Researcher: The surface in question is a strand, a loop and a neighbouring helix on the DNA-binding transcriptional regulator BolA, covered by a nanobody.

The target is: MTVEQTIESRLVEGFSPLFLQVENESHMHSVPPNSETHFKVTLVSDGFEGVRKVARHQKVYAALAAELEGPVHALALHTYTPEEWQQRQESAPDSPDCLGGSKRESQS

The starting nanobody is: QLQLVESGGGLVQAGGSMRLSCAASGTIISYAMGWHRQAPGKQRELVAKILATHIYYDDSVKGRFTISRDNTKNTVYLQMNSLKVEDTAVYYCAAGRDFYGNWDYWGQGTQVTVSS

This is the structural model for those sequences.
């Protein structure tokens, strides 16, 4: 399994998400090609209801402790409750993301 | 790029059972997986979907159909029991990144025909 796939598995197990996107952003840094060291995570979960942002990130770091002690150098987190996610979709006027993280956009 | 291949369709008598399978070309654990169907002359409709522990069934199939997945085999299933003639359709497997009905990948479909 890749590091990306391992992160996906851990987050599905830990948060039962309604949306999960794990993006390898290593290519945006001075690292070898095909590195798996920098990730952006967008995660929507009921498990974040009543949980402040710092505590949400602590829960994600705990779920990914092995990966953060190993190959993962940096982790950018975007965490939402389902209600926050829905509000983001409804109040994004001519906003960039029609799906709040879906990436089938650019070319048309 | 995720490729999806359905199998298990065919002819069955009303009241019978059938199990559909959808094999994916890659890891599906982070995908919402869904079964849709399209009867002749009708629009394609969602039958069931699953993401993590979240499961949905259309009211027309609740209690009769069960969606499940095996992430180690990258396969999703639809167990169809107590089949009715109105269940006759082409059944499609689909995958998307969220549980809100945004489907990015589709299979070619498998025909299910329920005879009276």
């Amino acid at each position: 399994m890749t590091v990306e796939q391992t992160i996906e598995s851990r987050l599905v197990e830990g948060f039962s998400p309604l949306f999960l996107q794990v993006e390898n952003e290593s290519h945006m840094h001075s690292v070898p090609p095909n590195s798996e060291t920098h990730f952006k995570v967008t995660l929507v979960s009921d498990g974040f209801e009543g949980v402040r942002k710092v505590a949400r990130h602590q829960k994600v770091y705990a779920a990914l402790a092995a990966e953060l002690e190993g190959p993962v150098h940096a982790l950018a987190l975007h965490t939402y409750t389902p209600e926050e996610w829905q509000q983001r979709q409804e109040s994004a006027p001519d906003s960039p993301d029609c799906l709040g993280g879906s990436k089938r956009e650019s070319q048309s | 790029q995720l490729q999806l291949v359905e199998s298990g369709g065919g002819l069955v008598q009303a009241g019978g059972s059938m199990r559909l399978s959808c094999a994916a070309s890659g890891t599906i654990i982070s995908y919402a997986m869904g079964w849709h169907r399209q009867a002749p002359g009708k629009q394609r409709e969602l039958v069931a979907k699953i993401l993590a522990t979240h499961i949905y069934y259309d009211d027309s199939v609740k209690g009769r159909f069960t969606i499940s997945r095996d992430n180690t085999k990258n396969t999703v299933y639809l167990q169809m029991n107590s089949l009715k003639v109105e269940d006759t359709a082409v059944y499609y497997c689909a995958a998307g990144r969220d549980f809100y009905g945004n489907w990015d990948y589709w299979g070619q479909g498998t025909q299910v025909t329920v005879s009276s």

How do they meet?

Modeller: Every structure and binding outcome here is computed, not measured. In sequential numbering, rather than an antibody scheme, the binder's CDR1 lies against target Gln5, Glu8, Ser9 and Val12 on the helix. CDR2 meets target Ser16 and Leu18, while CDR3 covers Leu18 and Phe19 on the strand and reaches Trp85.

Researcher: How does A52S look for binding?

Modeller: Poor; predicted binding deteriorates. Ala52 in CDR2 rests against target Ser16, and with serine the binder has no reliable placement. This spot may not accommodate an added hydroxyl.

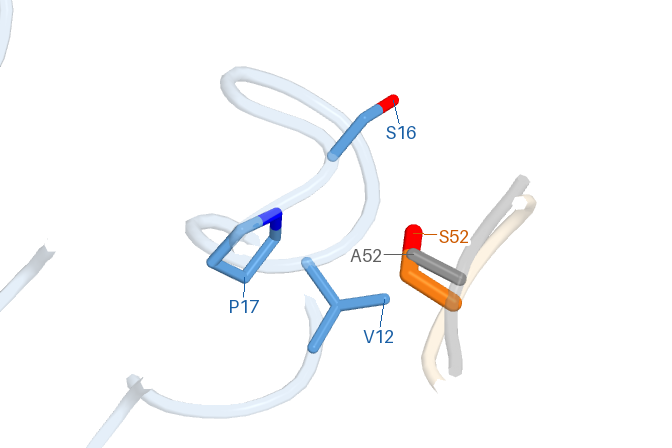
A52S is shown with the old side chain gray, the new one orange, and target Val12, Ser16 and Pro17 blue. These views use one predicted model apiece and draw its polar contacts as dashes; some don't hold up in repeat predictions, and the text doesn't count them.

Researcher: Where does the R97W variant land relative to the working design?

Modeller: Far below it in predicted binding. Arg97 in CDR3 lies against target Phe19, whereas tryptophan leaves the complex uncertain. A rigid indole probably fits badly where a flexible, charged chain sits.

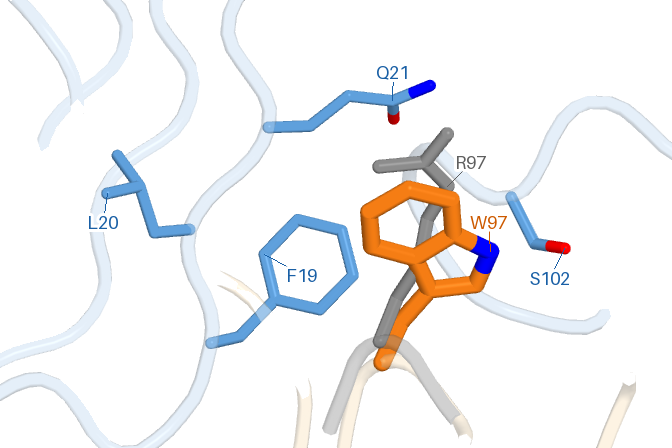
R97W is overlaid on the earlier pose, beside target Phe19, Leu20 and Gln21.

Researcher: In short, what is the expected effect of H54Y with N102W?

Modeller: They are expected to diminish binding sharply. His54 in CDR2 hydrogen-bonds to the target's Ser16 backbone and touches Leu18, while Asn102 in CDR3 has no steady partner. The variant has no dependable pose, and either larger side chain could be responsible.

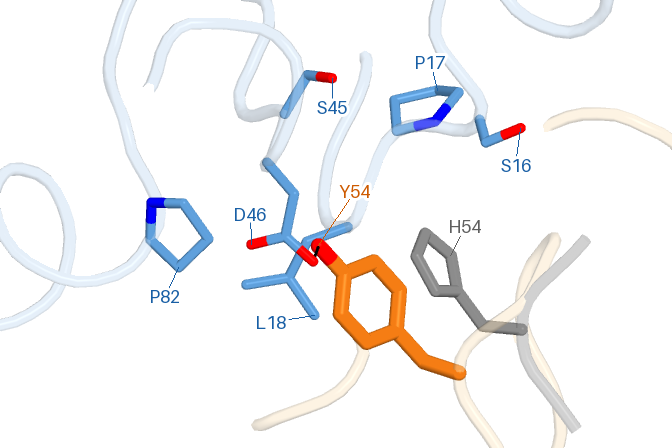
H54Y appears with target Ser16, Pro17 and Leu18.

Researcher: How do I29S and A52T look together?

Modeller: Very poor; modelled binding falls steeply. Ile29 in CDR1 leans on target Ser9 and Val12, and binder Ala52 on target Ser16. No clear arrangement survives. Lost hydrophobic contact with the helix, crowding by threonine, or both may be the cause.

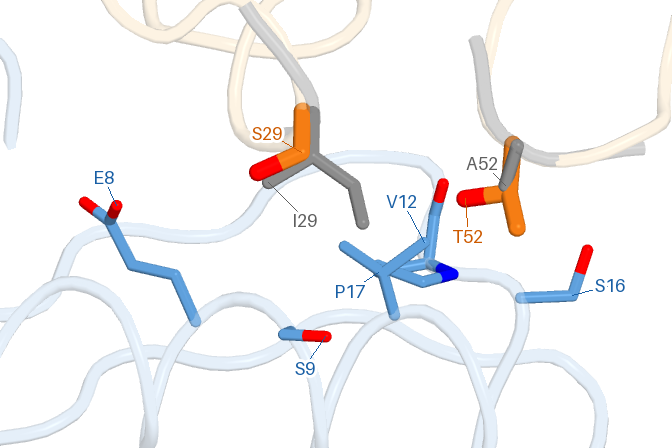
I29S and A52T are overlaid on the earlier pose, near target Ser9, Val12 and Ser16.

Researcher: Where does Y100F land against the working design?

Modeller: Above it in predicted binding, so Phe100 is kept. Tyr100 in CDR3 touches target Leu18 and Trp85; phenylalanine retains only Leu18. Dropping the hydroxyl may suit this hydrophobic patch, though the contacts alone don't explain the gain.

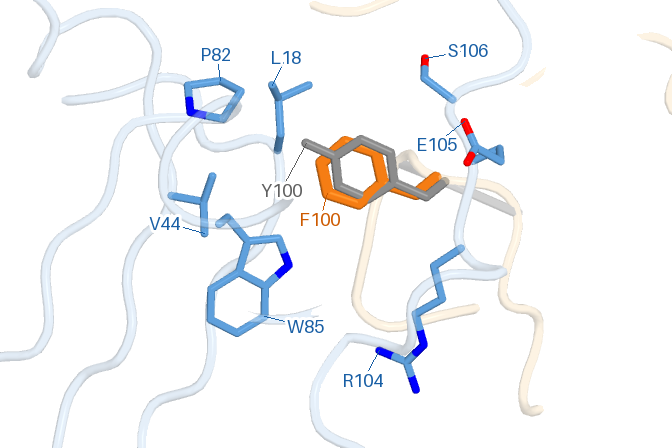
Y100F is shown among target Leu18, Val44, Pro82 and Trp85.

Researcher: Briefly, what should H54L with F99N do to binding?

Modeller: They are expected to weaken it greatly. Binder His54 hydrogen-bonds to target Ser16, which leucine's side chain cannot do. Phe99 in CDR3 covers target Leu18 and pairs with its backbone, and asparagine offers much less nonpolar surface. The new pose is uncertain, and the two effects can't be separated.

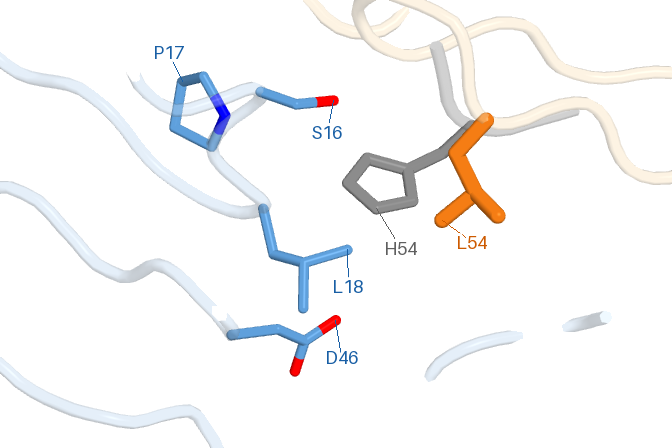
H54L is overlaid on the earlier pose, by target Ser16, Pro17 and Leu18.

Researcher: How does R97K with D98S look?

Modeller: Promising: predicted binding improves, and both join the working design. In CDR3, Lys97 keeps arginine's contact with target Phe19 and adds a hydrogen bond to the Leu20 backbone. Binder Asp98 rests on Phe19, whereas Ser98 only grazes it and Leu18. The binder shifts, and its His54 loses a hydrogen bond to target Ser16. The new bond may outweigh that loss, but neither substitution can take sole credit.

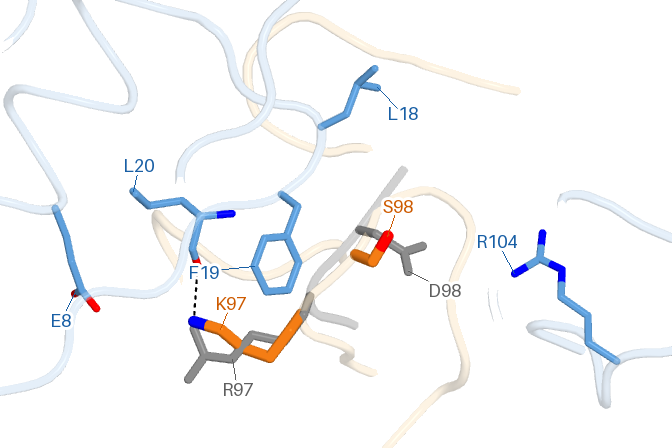
R97K and D98S appear with target Leu18, Phe19 and Leu20.

Researcher: Where does the variant with K97G and W103T land?

Modeller: Far below the working design, as modelled. Glycine removes the side chain that reaches target Phe19 and Leu20, while Trp103 in CDR3 only brushes target Ser106. No trustworthy pose emerges. Losing lysine seems the likelier cause, though it isn't isolated.

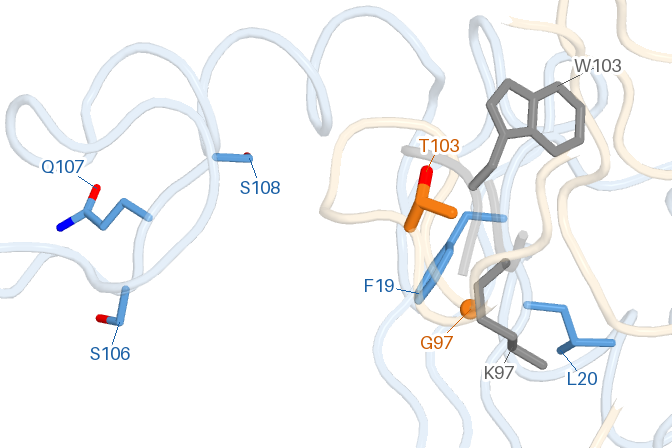
K97G and W103T are shown with target Phe19, Leu20 and Ser106.

Researcher: What is the expected effect of N102H with W103M?

Modeller: Essentially none is expected, so the working design stands. Binder position 102 has no steady contact either way, and methionine gives up Trp103's faint touch on target Ser106. The pose moves, but these CDR3 side chains seem peripheral.

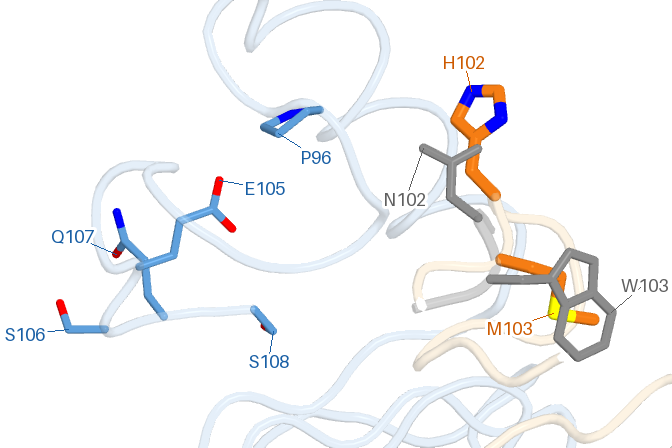
N102H and W103M appear near target Glu105, Ser106 and Gln107.

Researcher: How does W103Q look for binding?

Modeller: Unremarkable, with predicted binding about unchanged, and it isn't kept. The binder shifts and no longer skims target Ser106, suggesting that the indole contributes little.

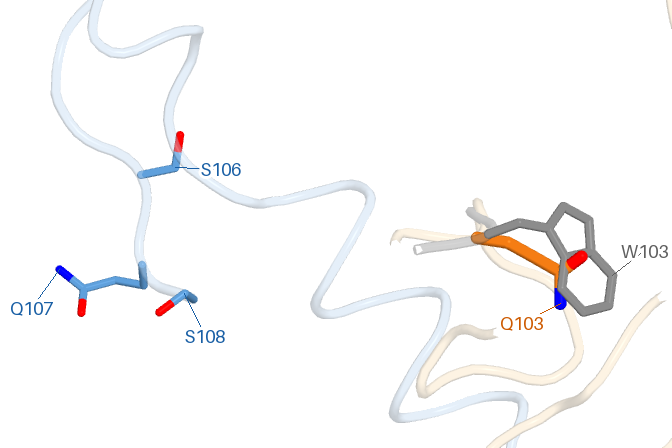
W103Q is shown beside target Ser106, Gln107 and Ser108.

Researcher: Where does F99W land relative to the working design?

Modeller: Far below it, by prediction. Binder Phe99 sits on target Leu18 with their backbones hydrogen-bonded, and tryptophan yields no convincing complex. The larger ring may keep those backbones apart.

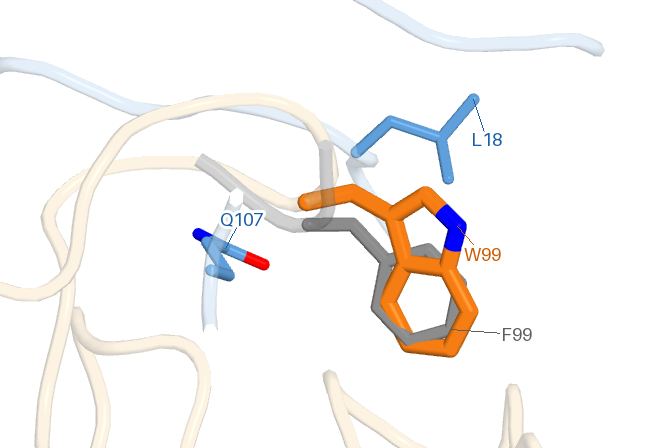
F99W is overlaid on the earlier pose, with target Leu18 and Gln107.

Researcher: In brief, what should K49V do?

Modeller: It is expected to diminish binding. Neither residue at this CDR2 position holds a steady target contact, yet the pose moves and binder Lys97 loses its bond to the target's Leu20 backbone. The effect is probably indirect, perhaps through loop positioning.

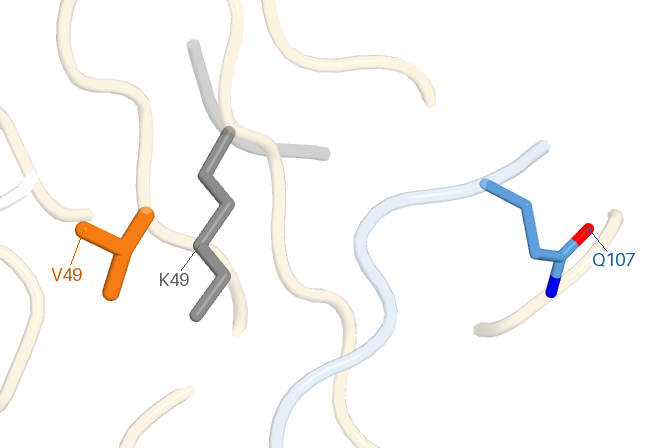
K49V appears with target Gln107.

Researcher: How does S98E look?

Modeller: Very poor; computed binding deteriorates badly. Binder Ser98 lightly touches target Leu18 and Phe19, and glutamate leaves the placement unresolved. Since the starting design accommodates aspartate here, length may matter more than charge alone.

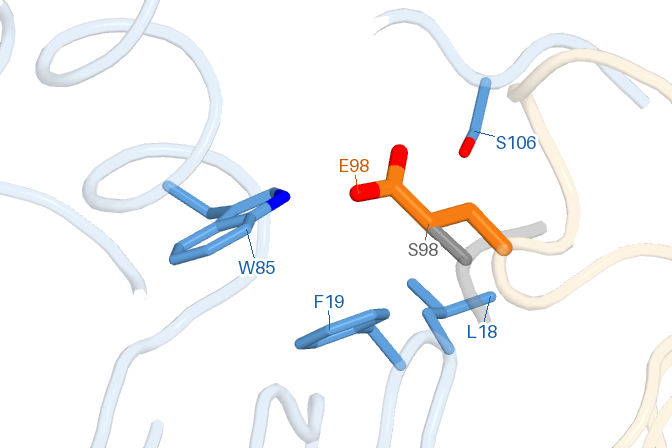
S98E is shown near target Leu18, Phe19 and Trp85.

Researcher: Where does A52G with F100M land?

Modeller: Far below the working design in predicted binding. Binder Gly52 loses alanine's contact with target Ser16, and Met100 loses the ring's contact with target Leu18. As the binder shifts, its Thr53 and Lys97 also lose hydrogen bonds to target Ser16 and Leu20, respectively. Either substitution could be loosening the fit.

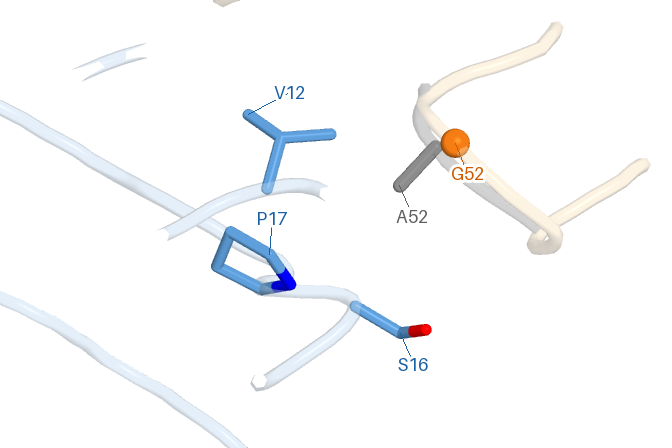
A52G appears beside target Val12, Ser16 and Pro17.

Researcher: What is the expected effect of L51F?

Modeller: It is expected to enhance binding, and it is carried forward. Leu51 in CDR2 touches only target Leu18, whereas phenylalanine spans Pro17, Leu18 and Phe19. Binder Lys97 also gains contact with target Gln21, and its bond to Leu20 becomes backbone to backbone. The broad ring plausibly covers this nonpolar stretch more fully.

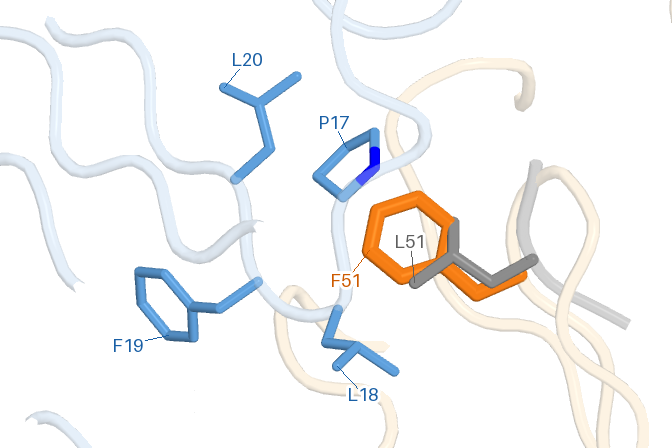
L51F is shown with target Pro17, Leu18 and Phe19.

Researcher: How does K97R with F99Y look?

Modeller: Poor; predicted binding declines. Binder Arg97 keeps target Phe19 but loses Gln21 and the backbone pairing with Leu20. Binder Tyr99 preserves phenylalanine's contacts with target Leu18. That points toward arginine, although the added hydroxyl can't be excluded.

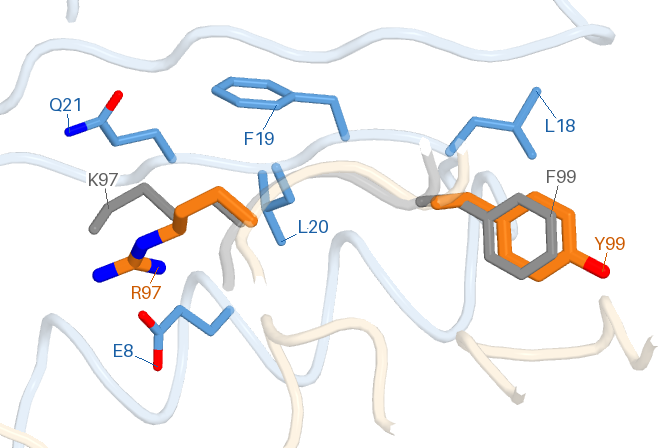
K97R and F99Y appear with target Leu18, Phe19, Leu20 and Gln21.

Researcher: Which design is best overall?

Modeller: The one carrying L51F, R97K, D98S and Y100F. It is predicted to bind far better than the start, with a confidently modelled interface.

Its sequence is: QLQLVESGGGLVQAGGSMRLSCAASGTIISYAMGWHRQAPGKQRELVAKIFATHIYYDDSVKGRFTISRDNTKNTVYLQMNSLKVEDTAVYYCAAGKSFFGNWDYWGQGTQVTVSS

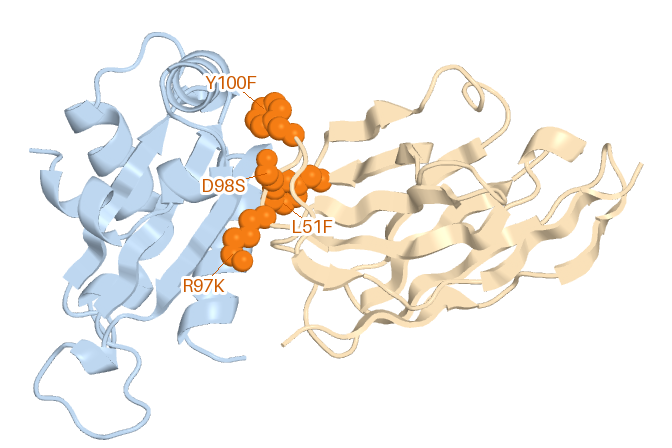
The final complex shows the target pale blue and the binder pale orange, with side chains that differ from the start as orange spheres.

Researcher: What does this target want from a binder?

Modeller: The predictions favor phenylalanines at binder positions 51, 99 and 100 around target Leu18, with Phe100 also touching target Trp85 in the final complex. Backbone hydrogen bonds tie binder Phe99 and Lys97 to target Leu18 and Leu20, and Lys97 is favored together with a small serine at 98.

At target Ser16, the favored design has a compact Ala52 and hydrogen bonds from Thr53 and His54. Along the helix, binder Ile29 supplies hydrophobic contact, while Thr27 and Ser30 hydrogen-bond to target Gln5 and Glu8.

On the binder, the predictions argue against tryptophan at 97 or 99, glutamate at 98, serine at 52, and valine at 49, even though that position has no steady contact. Positions 102 and 103 tolerate some substitutions, with no predicted gain.